# Designing a helical minibinder against a transketolase C-terminal domain protein

The target was a bacterial protein containing a transketolase C-terminal domain, and the sequence used may represent just one domain.

Target sequence: MTSTDRYQKEEPFKIGKAIKYREGSDITIISTGIMLDESLKAAGELEKQGVSAELLHIHTIKPIDKEAIIASAAKTKHVITVEEHSIIGGLGSAVAEVLSENQPAKLRRIGTNDRFGVSGKMDELLDLFELRAHRIISTANELLGHRVTS

The binder was a 66-residue minibinder with two helices.

Starting sequence: SSSRRRSSRRMKKLLRRAIRYSRKLVQELRQMLRSGKLSSEERDEIREEIDNTNEDIRIFKRSLRS

The two are predicted to dock like this:
Amino acid sequence: MTSTDRYQKEEPFKIGKAIKYREGSDITIISTGIMLDESLKAAGELEKQGVSAELLHIHTIKPIDKEAIIASAAKTKHVITVEEHSIIGGLGSAVAEVLSENQPAKLRRIGTNDRFGVSGKMDELLDLFELRAHRIISTANELLGHRVTS
Amino acid sequence: SSSRRRSSRRMKKLLRRAIRYSRKLVQELRQMLRSGKLSSEERDEIREEIDNTNEDIRIFKRSLRS
Repeated sequence: MTSTDRYQKEEPFKIGKAIKYREGSDITIISTGIMLDESLKAAGELEKQGVSAELLHIHTIKPIDKEAIIASAAKTKHVITVEEHSIIGGLGSAVAEVLSENQPAKLRRIGTNDRFGVSGKMDELLDLFELRAHRIISTANELLGHRVTS
Repeated sequence: SSSRRRSSRRMKKLLRRAIRYSRKLVQELRQMLRSGKLSSEERDEIREEIDNTNEDIRIFKRSLRS
């Protein structure tokens, strides 16, 4: 046996199923598209701050993995969605519908205000709309009530 | 430092996993287009999803190389 314990067990891909990249108990981050990268960074930083963040990545919004969303929200009670260019009704709207009908949770939606697609300047677009790890982190702390009171 | 290197290696492992899943998604979506049971609107949505997923793969590969 040459490479056993570093080998992470990988769930089989199935259309309509979310992929759990991190297990967590304090907050659920749901990402789609290119926002996986920034969401992974944010979850890592949140863990350093003592916040246990679950990260679900959703490849398909239609159909959406209702079971994964419901189970995660039931555990954490706090959900953030992060999207950059969803053209199928939007991740945040789809998640809001699932939660409102099945498992109420506090929800914040991170994305762009515009519905135009990426114009080839991805880094500029991400910076303009603050679609970076720091915004995910600040939103998570705000949602959890971790603001300094003085 | 060694902490930063472990973090980078873990990130790259997860990005490779994301690329593999994204490729499987494209395969499944293309198969759905061939099924012939979809409305015109559904076909347009699936083609757009394929395009977005292929763009994601390109971006993940770029991140993997940096």

The site on the target comprised a polar stretch from Asp5 to Glu11, hydrophobic loop residues Phe13 and Ile15, strand residues Ile19 and Tyr21, and a helical surface running from Ile34 to Lys41. His59, Glu84, Met122, Leu126 and Arg132 also belonged to it.

All structures and effects on binding described here came from computational prediction, not from experiments. Each candidate carried mutations in the binder and was compared with the working design, the best sequence up to that point. The starting sequence had no reliable placement on the target.

## 1. Y21F and E49M

Y21F with E49M was predicted to be damaging. The mutations removed a hydroxyl from helix 1 and a negative charge from helix 2. Neither this candidate nor the start docked reliably, so contacts could not explain the difference.

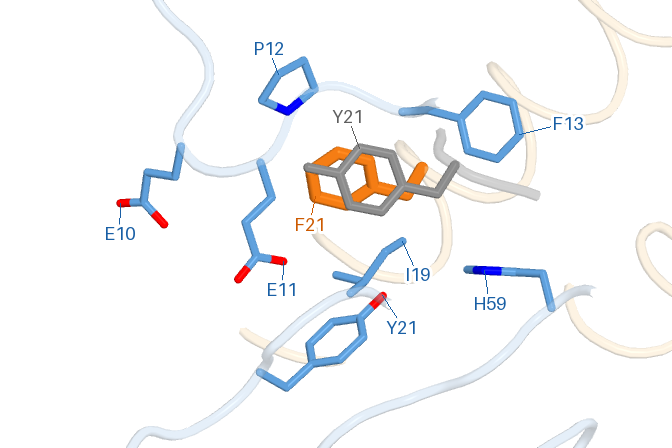
Y21F near target Glu11, Phe13, Ile19 and Tyr21, with the old side chain gray, the new one orange and target residues blue. Throughout, dashed lines are the polar contacts of just the one model drawn; the text follows the consensus of the predictions, so the two can differ.

## 2. R17Y and E49Q

The modelled interaction got weaker with R17Y and E49Q. Each helix gave up one charge, but the binder's position remained uncertain, leaving no structural explanation.

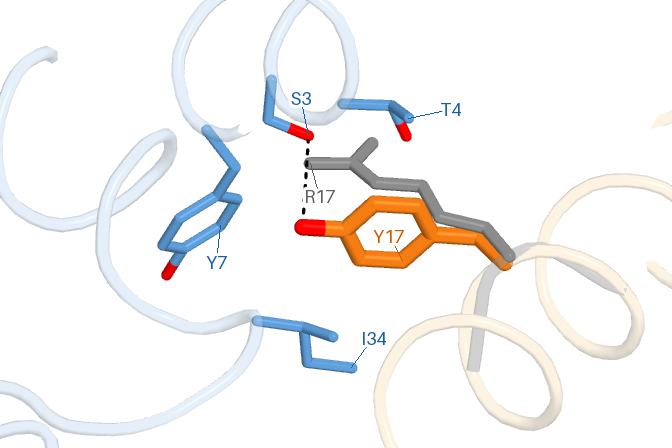
R17Y in an overlay with target Ser3, Thr4, Tyr7 and Ile34.

## 3. S22L and D56Q

S22L and D56Q together were predicted to be damaging. Helix 1 gained a hydrophobic side chain and helix 2 lost an acid, again without dependable contacts to interpret.

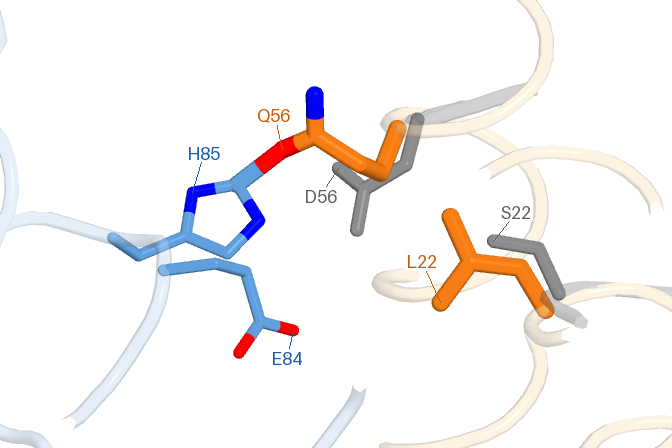
S22L and D56Q in an overlay with target Glu84 and His85.

## 4. R20S and F60L

Combining R20S with F60L made the modelled interaction weaker. Both side chains became smaller, one on each helix, and no credible binding arrangement emerged. The starting sequence remained the working design.

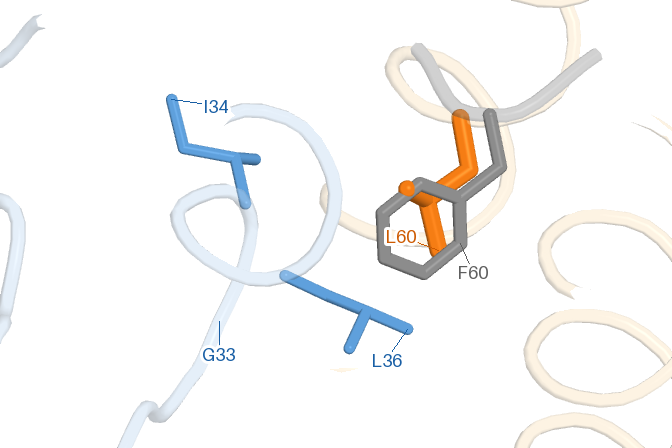
F60L near target Gly33, Ile34 and Leu36.

## 5. R10K and K24Q

R10K with K24Q was predicted to be advantageous. The binder now had a defined position, with Lys10 against target Tyr7 and Gln24 against target Phe13, both from helix 1. The methylene groups of these polar side chains can lie along aromatic rings, which may have helped, although their separate contributions were unknown. This candidate became the working design.

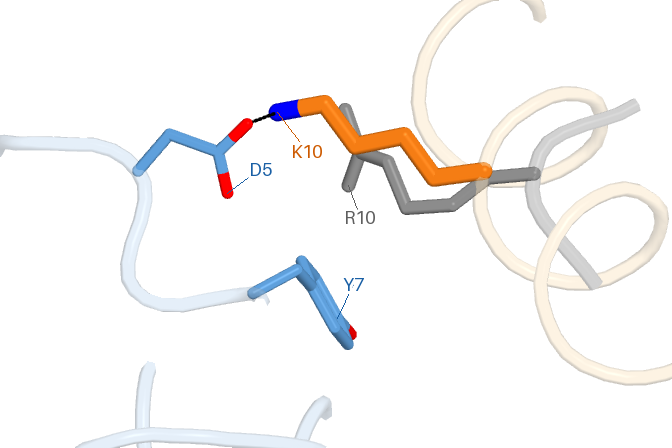
R10K beside target Asp5 and Tyr7.

## 6. L15F and R17F

The modelled interaction got much weaker with L15F and R17F. Binder Leu15 had touched target Asp37, while Arg17 had hydrogen-bonded to the backbone of target Gln8 and lain against target Glu10 and Tyr21. Phenylalanine cannot supply that hydrogen bond, a possible reason why reliable docking disappeared.

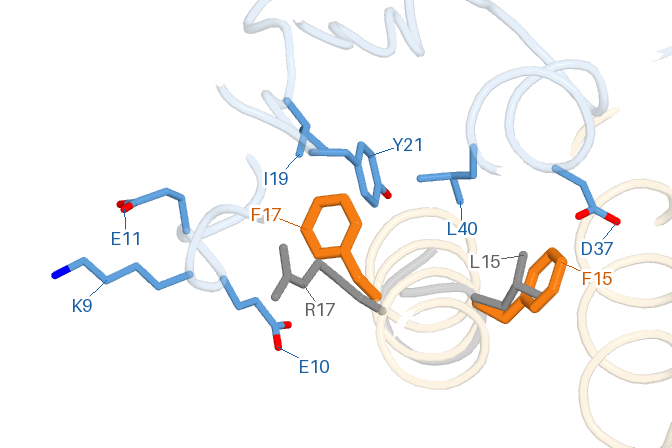
L15F and R17F in an overlay with target Glu10, Tyr21, Asp37 and Leu40.

## 7. M32I and D56E

M32I and D56E were predicted to be tolerated, with little net change. Binder residue 32 only grazed target Ile15 in either form. Like the aspartate before it, Glu56 rested on target Gly33 and Ile34, close to the like-charged target Glu84. Contact between binder Tyr21 and target Tyr21 was lost, and the mutations were not kept.

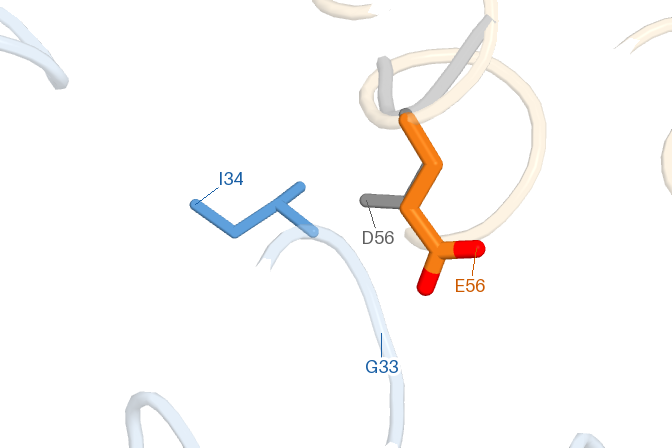
D56E beside target Gly33 and Ile34.

## 8. M11K and E28V

M11K with E28V was predicted to be severely damaging. Binder Met11 had nestled against target Leu40 and Lys41, and Glu28 against target Phe13 and Ile15. The candidate lost its defined position, perhaps because Lys11 brought a positive charge toward a hydrophobic residue and another lysine. Valine, a poor helix former, may also have contributed.

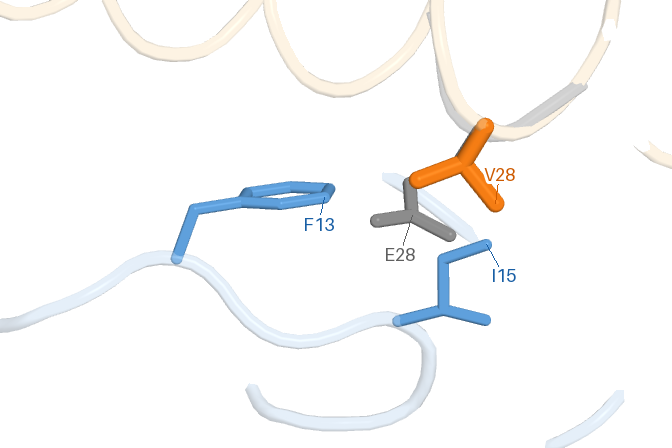
E28V in an overlay with target Phe13 and Ile15.

## 9. E28A and S63K

With E28A and S63K, the modelled interaction got weaker. Alanine shortened the side chain covering target Phe13 and Ile15, and lysine replaced a helix 2 serine that had hydrogen-bonded to target Asp37. A lysine could in principle pair with that acid, but the docking was too uncertain to show this or assign blame.

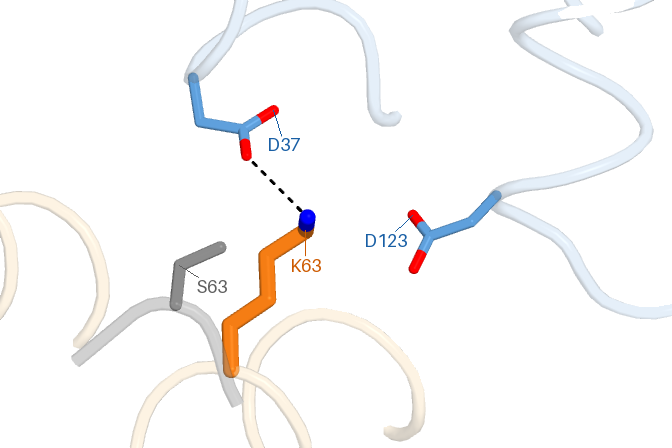
S63K near target Asp37 and Asp123.

## 10. R17Y and L25K

R17Y and L25K were predicted to be highly damaging. The first removed the arginine that bonded to the target Gln8 backbone. The second put a charge where binder Leu25 had met target Phe13 and Ile15, a hydrophobic patch with little to offer it. Either could explain why the binder no longer settled in one place.

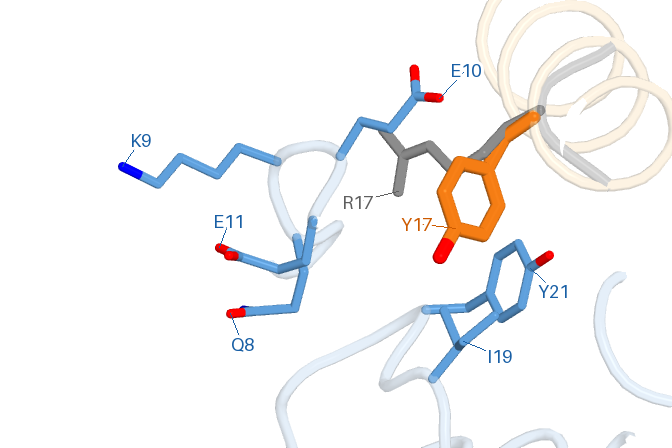
R17Y in an overlay with target Gln8, Glu10 and Tyr21.

## 11. E49I and F60H

The pair E49I and F60H left the modelled interaction far weaker. Binder Glu49 had only brushed target His59, whereas Phe60 had sat against target Ile34 and Leu36. Placing a smaller, polar ring on those aliphatic side chains seemed the likelier reason that no dependable complex formed.

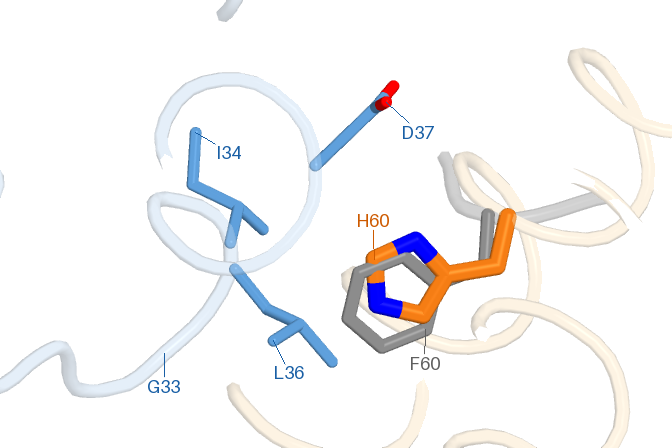
F60H in an overlay with target Gly33, Ile34, Leu36 and Asp37.

## 12. L25F and S63K

The modelled interaction got much stronger with L25F and S63K. Binder Phe25 kept the leucine's contacts with target Phe13 and Ile15 and also reached target His59, suggesting that the larger ring filled this patch better. Lys63 replaced the serine's hydrogen bond to target Asp37 with a salt bridge, despite the positive target Lys41 nearby. Binder Leu15 eased away from that aspartate, and Asp56 was no longer close to target Glu84.

S63K had also appeared in candidate 9, so its value could not be judged apart from its partner. Both mutations entered the working design.

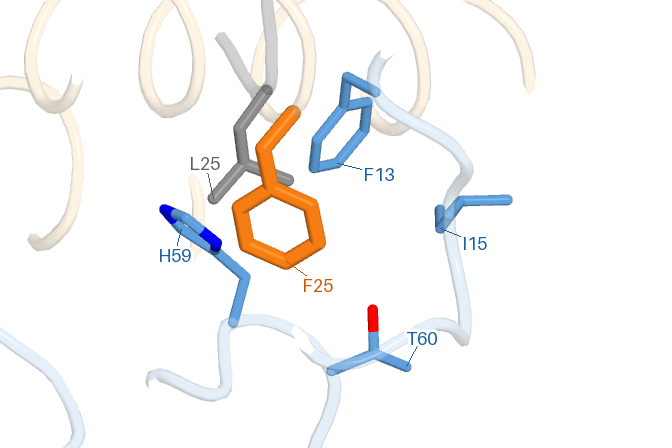
L25F among target Phe13, Ile15, His59 and Thr60.

## 13. S22D and I59F

S22D with I59F was predicted to be advantageous. Binder Ser22 had scarcely reached target His59, but Asp22 formed a hydrogen bond with it. On helix 2, Phe59 extended the isoleucine's contact with target Ile34 to the hydrophobic target Met122 and Leu126. Binder Asp56 was again near target Glu84, and Lys63 lay less snugly against target Asp37 while keeping its salt bridge. Both mutations were carried forward.

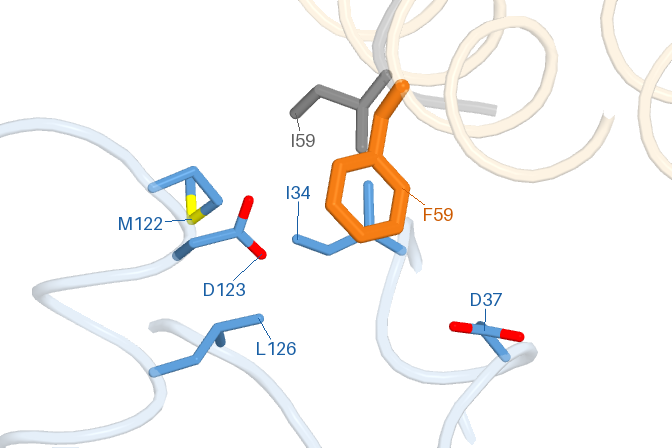
I59F among target Ile34, Met122 and Leu126.

## 14. S3P and E28A

S3P and E28A were predicted to be tolerated, leaving the interaction about the same. Binder residue 3 made no lasting contact either way, and Ala28 lost target Phe13 but retained Ile15. Unlike in candidate 9, E28A came with no evident penalty, perhaps because the improved interface could spare a contact. The working design was unchanged.

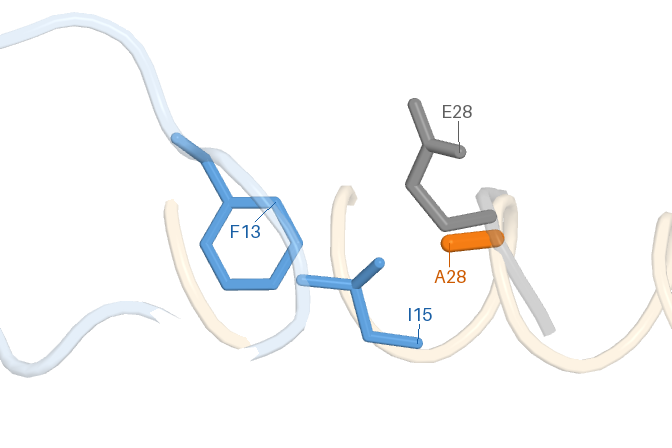
E28A beside target Phe13 and Ile15.

## 15. K10M and A18G

K10M with A18G was predicted to be very damaging, and the binder's placement became unreliable. In the working design, Lys10 formed a salt bridge with target Asp5 and touched target Tyr7. Methionine could not maintain that charge pair. Binder Ala18 had only skimmed target Tyr21 and Leu36, but glycine may have destabilized helix 1.

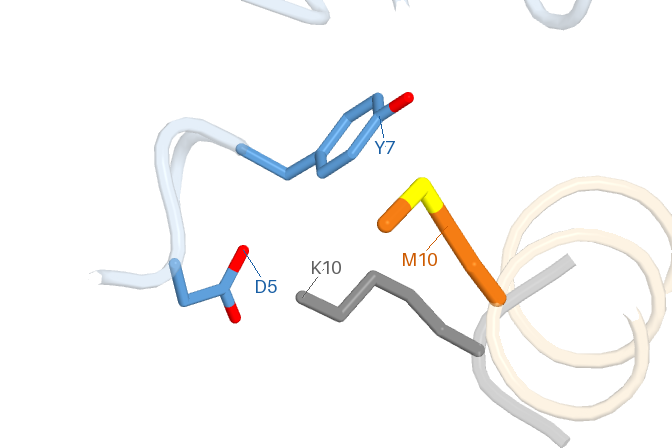
K10M in an overlay with target Asp5 and Tyr7.

## 16. Y21H and K63L

Y21H and K63L made the modelled interaction far weaker. Binder Tyr21 had hydrogen-bonded to the target Glu11 backbone and fitted against target Phe13, Ile19 and Tyr21. The binder shifted, leaving His21 just grazing target Arg115 and Leu63 without the salt bridge to target Asp37 or any stable contact. Binder Met11 also lost target Lys41, and Arg17 lost its salt bridge to target Glu10. Removing an anchor from each helix probably drove the rearrangement.

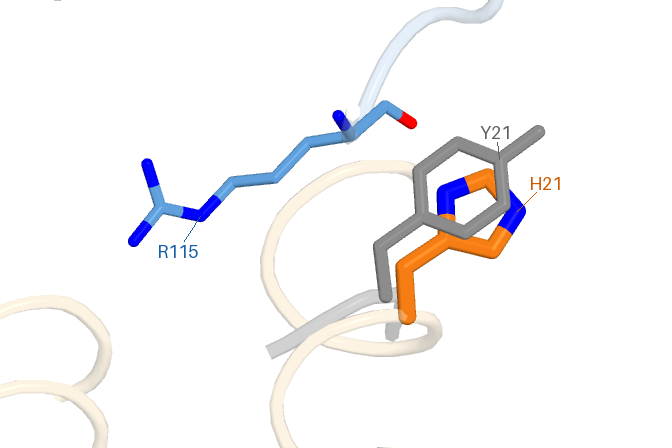
Y21H in an overlay with target Arg115.

## 17. K10I and L15F

K10I and L15F were predicted to be strongly damaging, with no trustworthy complex remaining. Isoleucine, like methionine earlier, could not pair with target Asp5. Binder Leu15 had made only marginal contact with target Asp37, and a bulkier ring may have fitted poorly there. Neither mutation was tested alone.

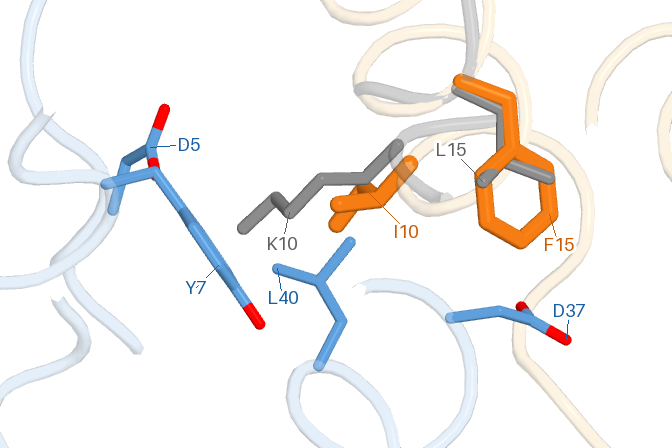
K10I and L15F in an overlay with target Asp5, Tyr7, Asp37 and Leu40.

## 18. M32A and F59S

M32A with F59S was predicted to be tolerated, with essentially no change. Binder Ala32 gave up a faint contact with target Ile15. Ser59 lost target Met122 and Leu126 and only brushed Ile34, while Lys63 settled against target Asp37 and away from target Lys41. That adjustment may have compensated, or the phenylalanine may have mattered less than its contacts suggested. Neither mutation was adopted.

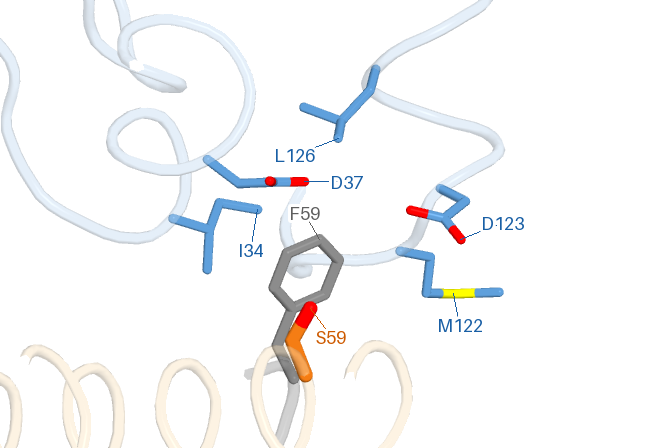
F59S near target Ile34, Met122 and Leu126.

## 19. R17N and R20Y

The modelled interaction got much weaker with R17N and R20Y. Both binder arginines had formed salt bridges with target Glu10, and Arg17 had also bonded to the target Gln8 backbone. Neutral replacements left that acid without either partner, which plausibly explained the loss of a defined binding position.

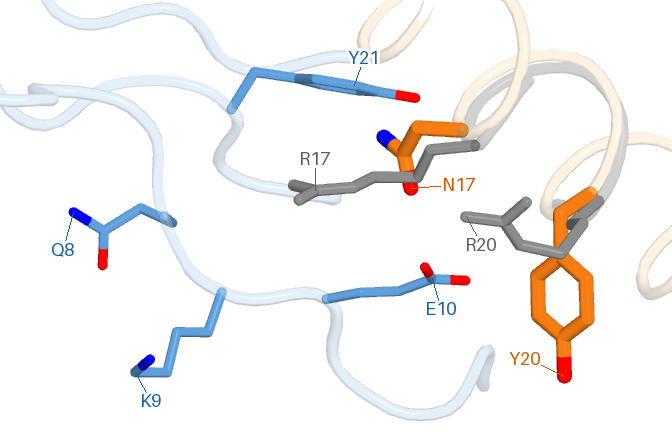
R17N and R20Y in an overlay with target Gln8, Lys9, Glu10 and Tyr21.

## What the predictions favored

The best design was candidate 13, carrying R10K, S22D, K24Q, L25F, I59F and S63K. Its interface was modelled with confidence, and its predicted binding was much stronger than that of the start.

Final sequence: SSSRRRSSRKMKKLLRRAIRYDRQFVQELRQMLRSGKLSSEERDEIREEIDNTNEDIRFFKRKLRS

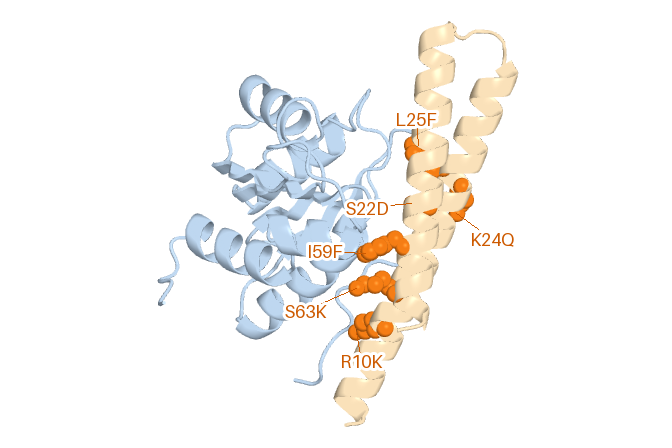
The final complex, with the target pale blue, the binder pale orange and side chains that differ from the start as orange spheres.

Helix 1 carried most of the interface. The predictions favored positive side chains facing the target's acidic stretch, with Lys10 for target Asp5, and Arg17 and Arg20 for target Glu10. Binder Met11 and Leu14 supplied hydrophobic cover for target Leu40. Further along, they favored an aromatic hydrogen-bond donor at binder Tyr21, an acceptor at Asp22 for target His59, and neutral Gln24 and bulky Phe25 against target Phe13.

On helix 2, the predictions favored hydrophobic Phe60 against target Ile34 and Leu36, and positive Lys63 opposite target Asp37. Binder positions 3, 28, 32 and 59 accepted substitutions in the improved design.

Because mutations came in pairs, individual preferences remained inferences. The changes to avoid were neutralizing binder positions 10, 17, 20 or 63, putting charged or polar groups at 11, 25 or 60, shrinking Tyr21, enlarging Leu15, and introducing glycine within helix 1.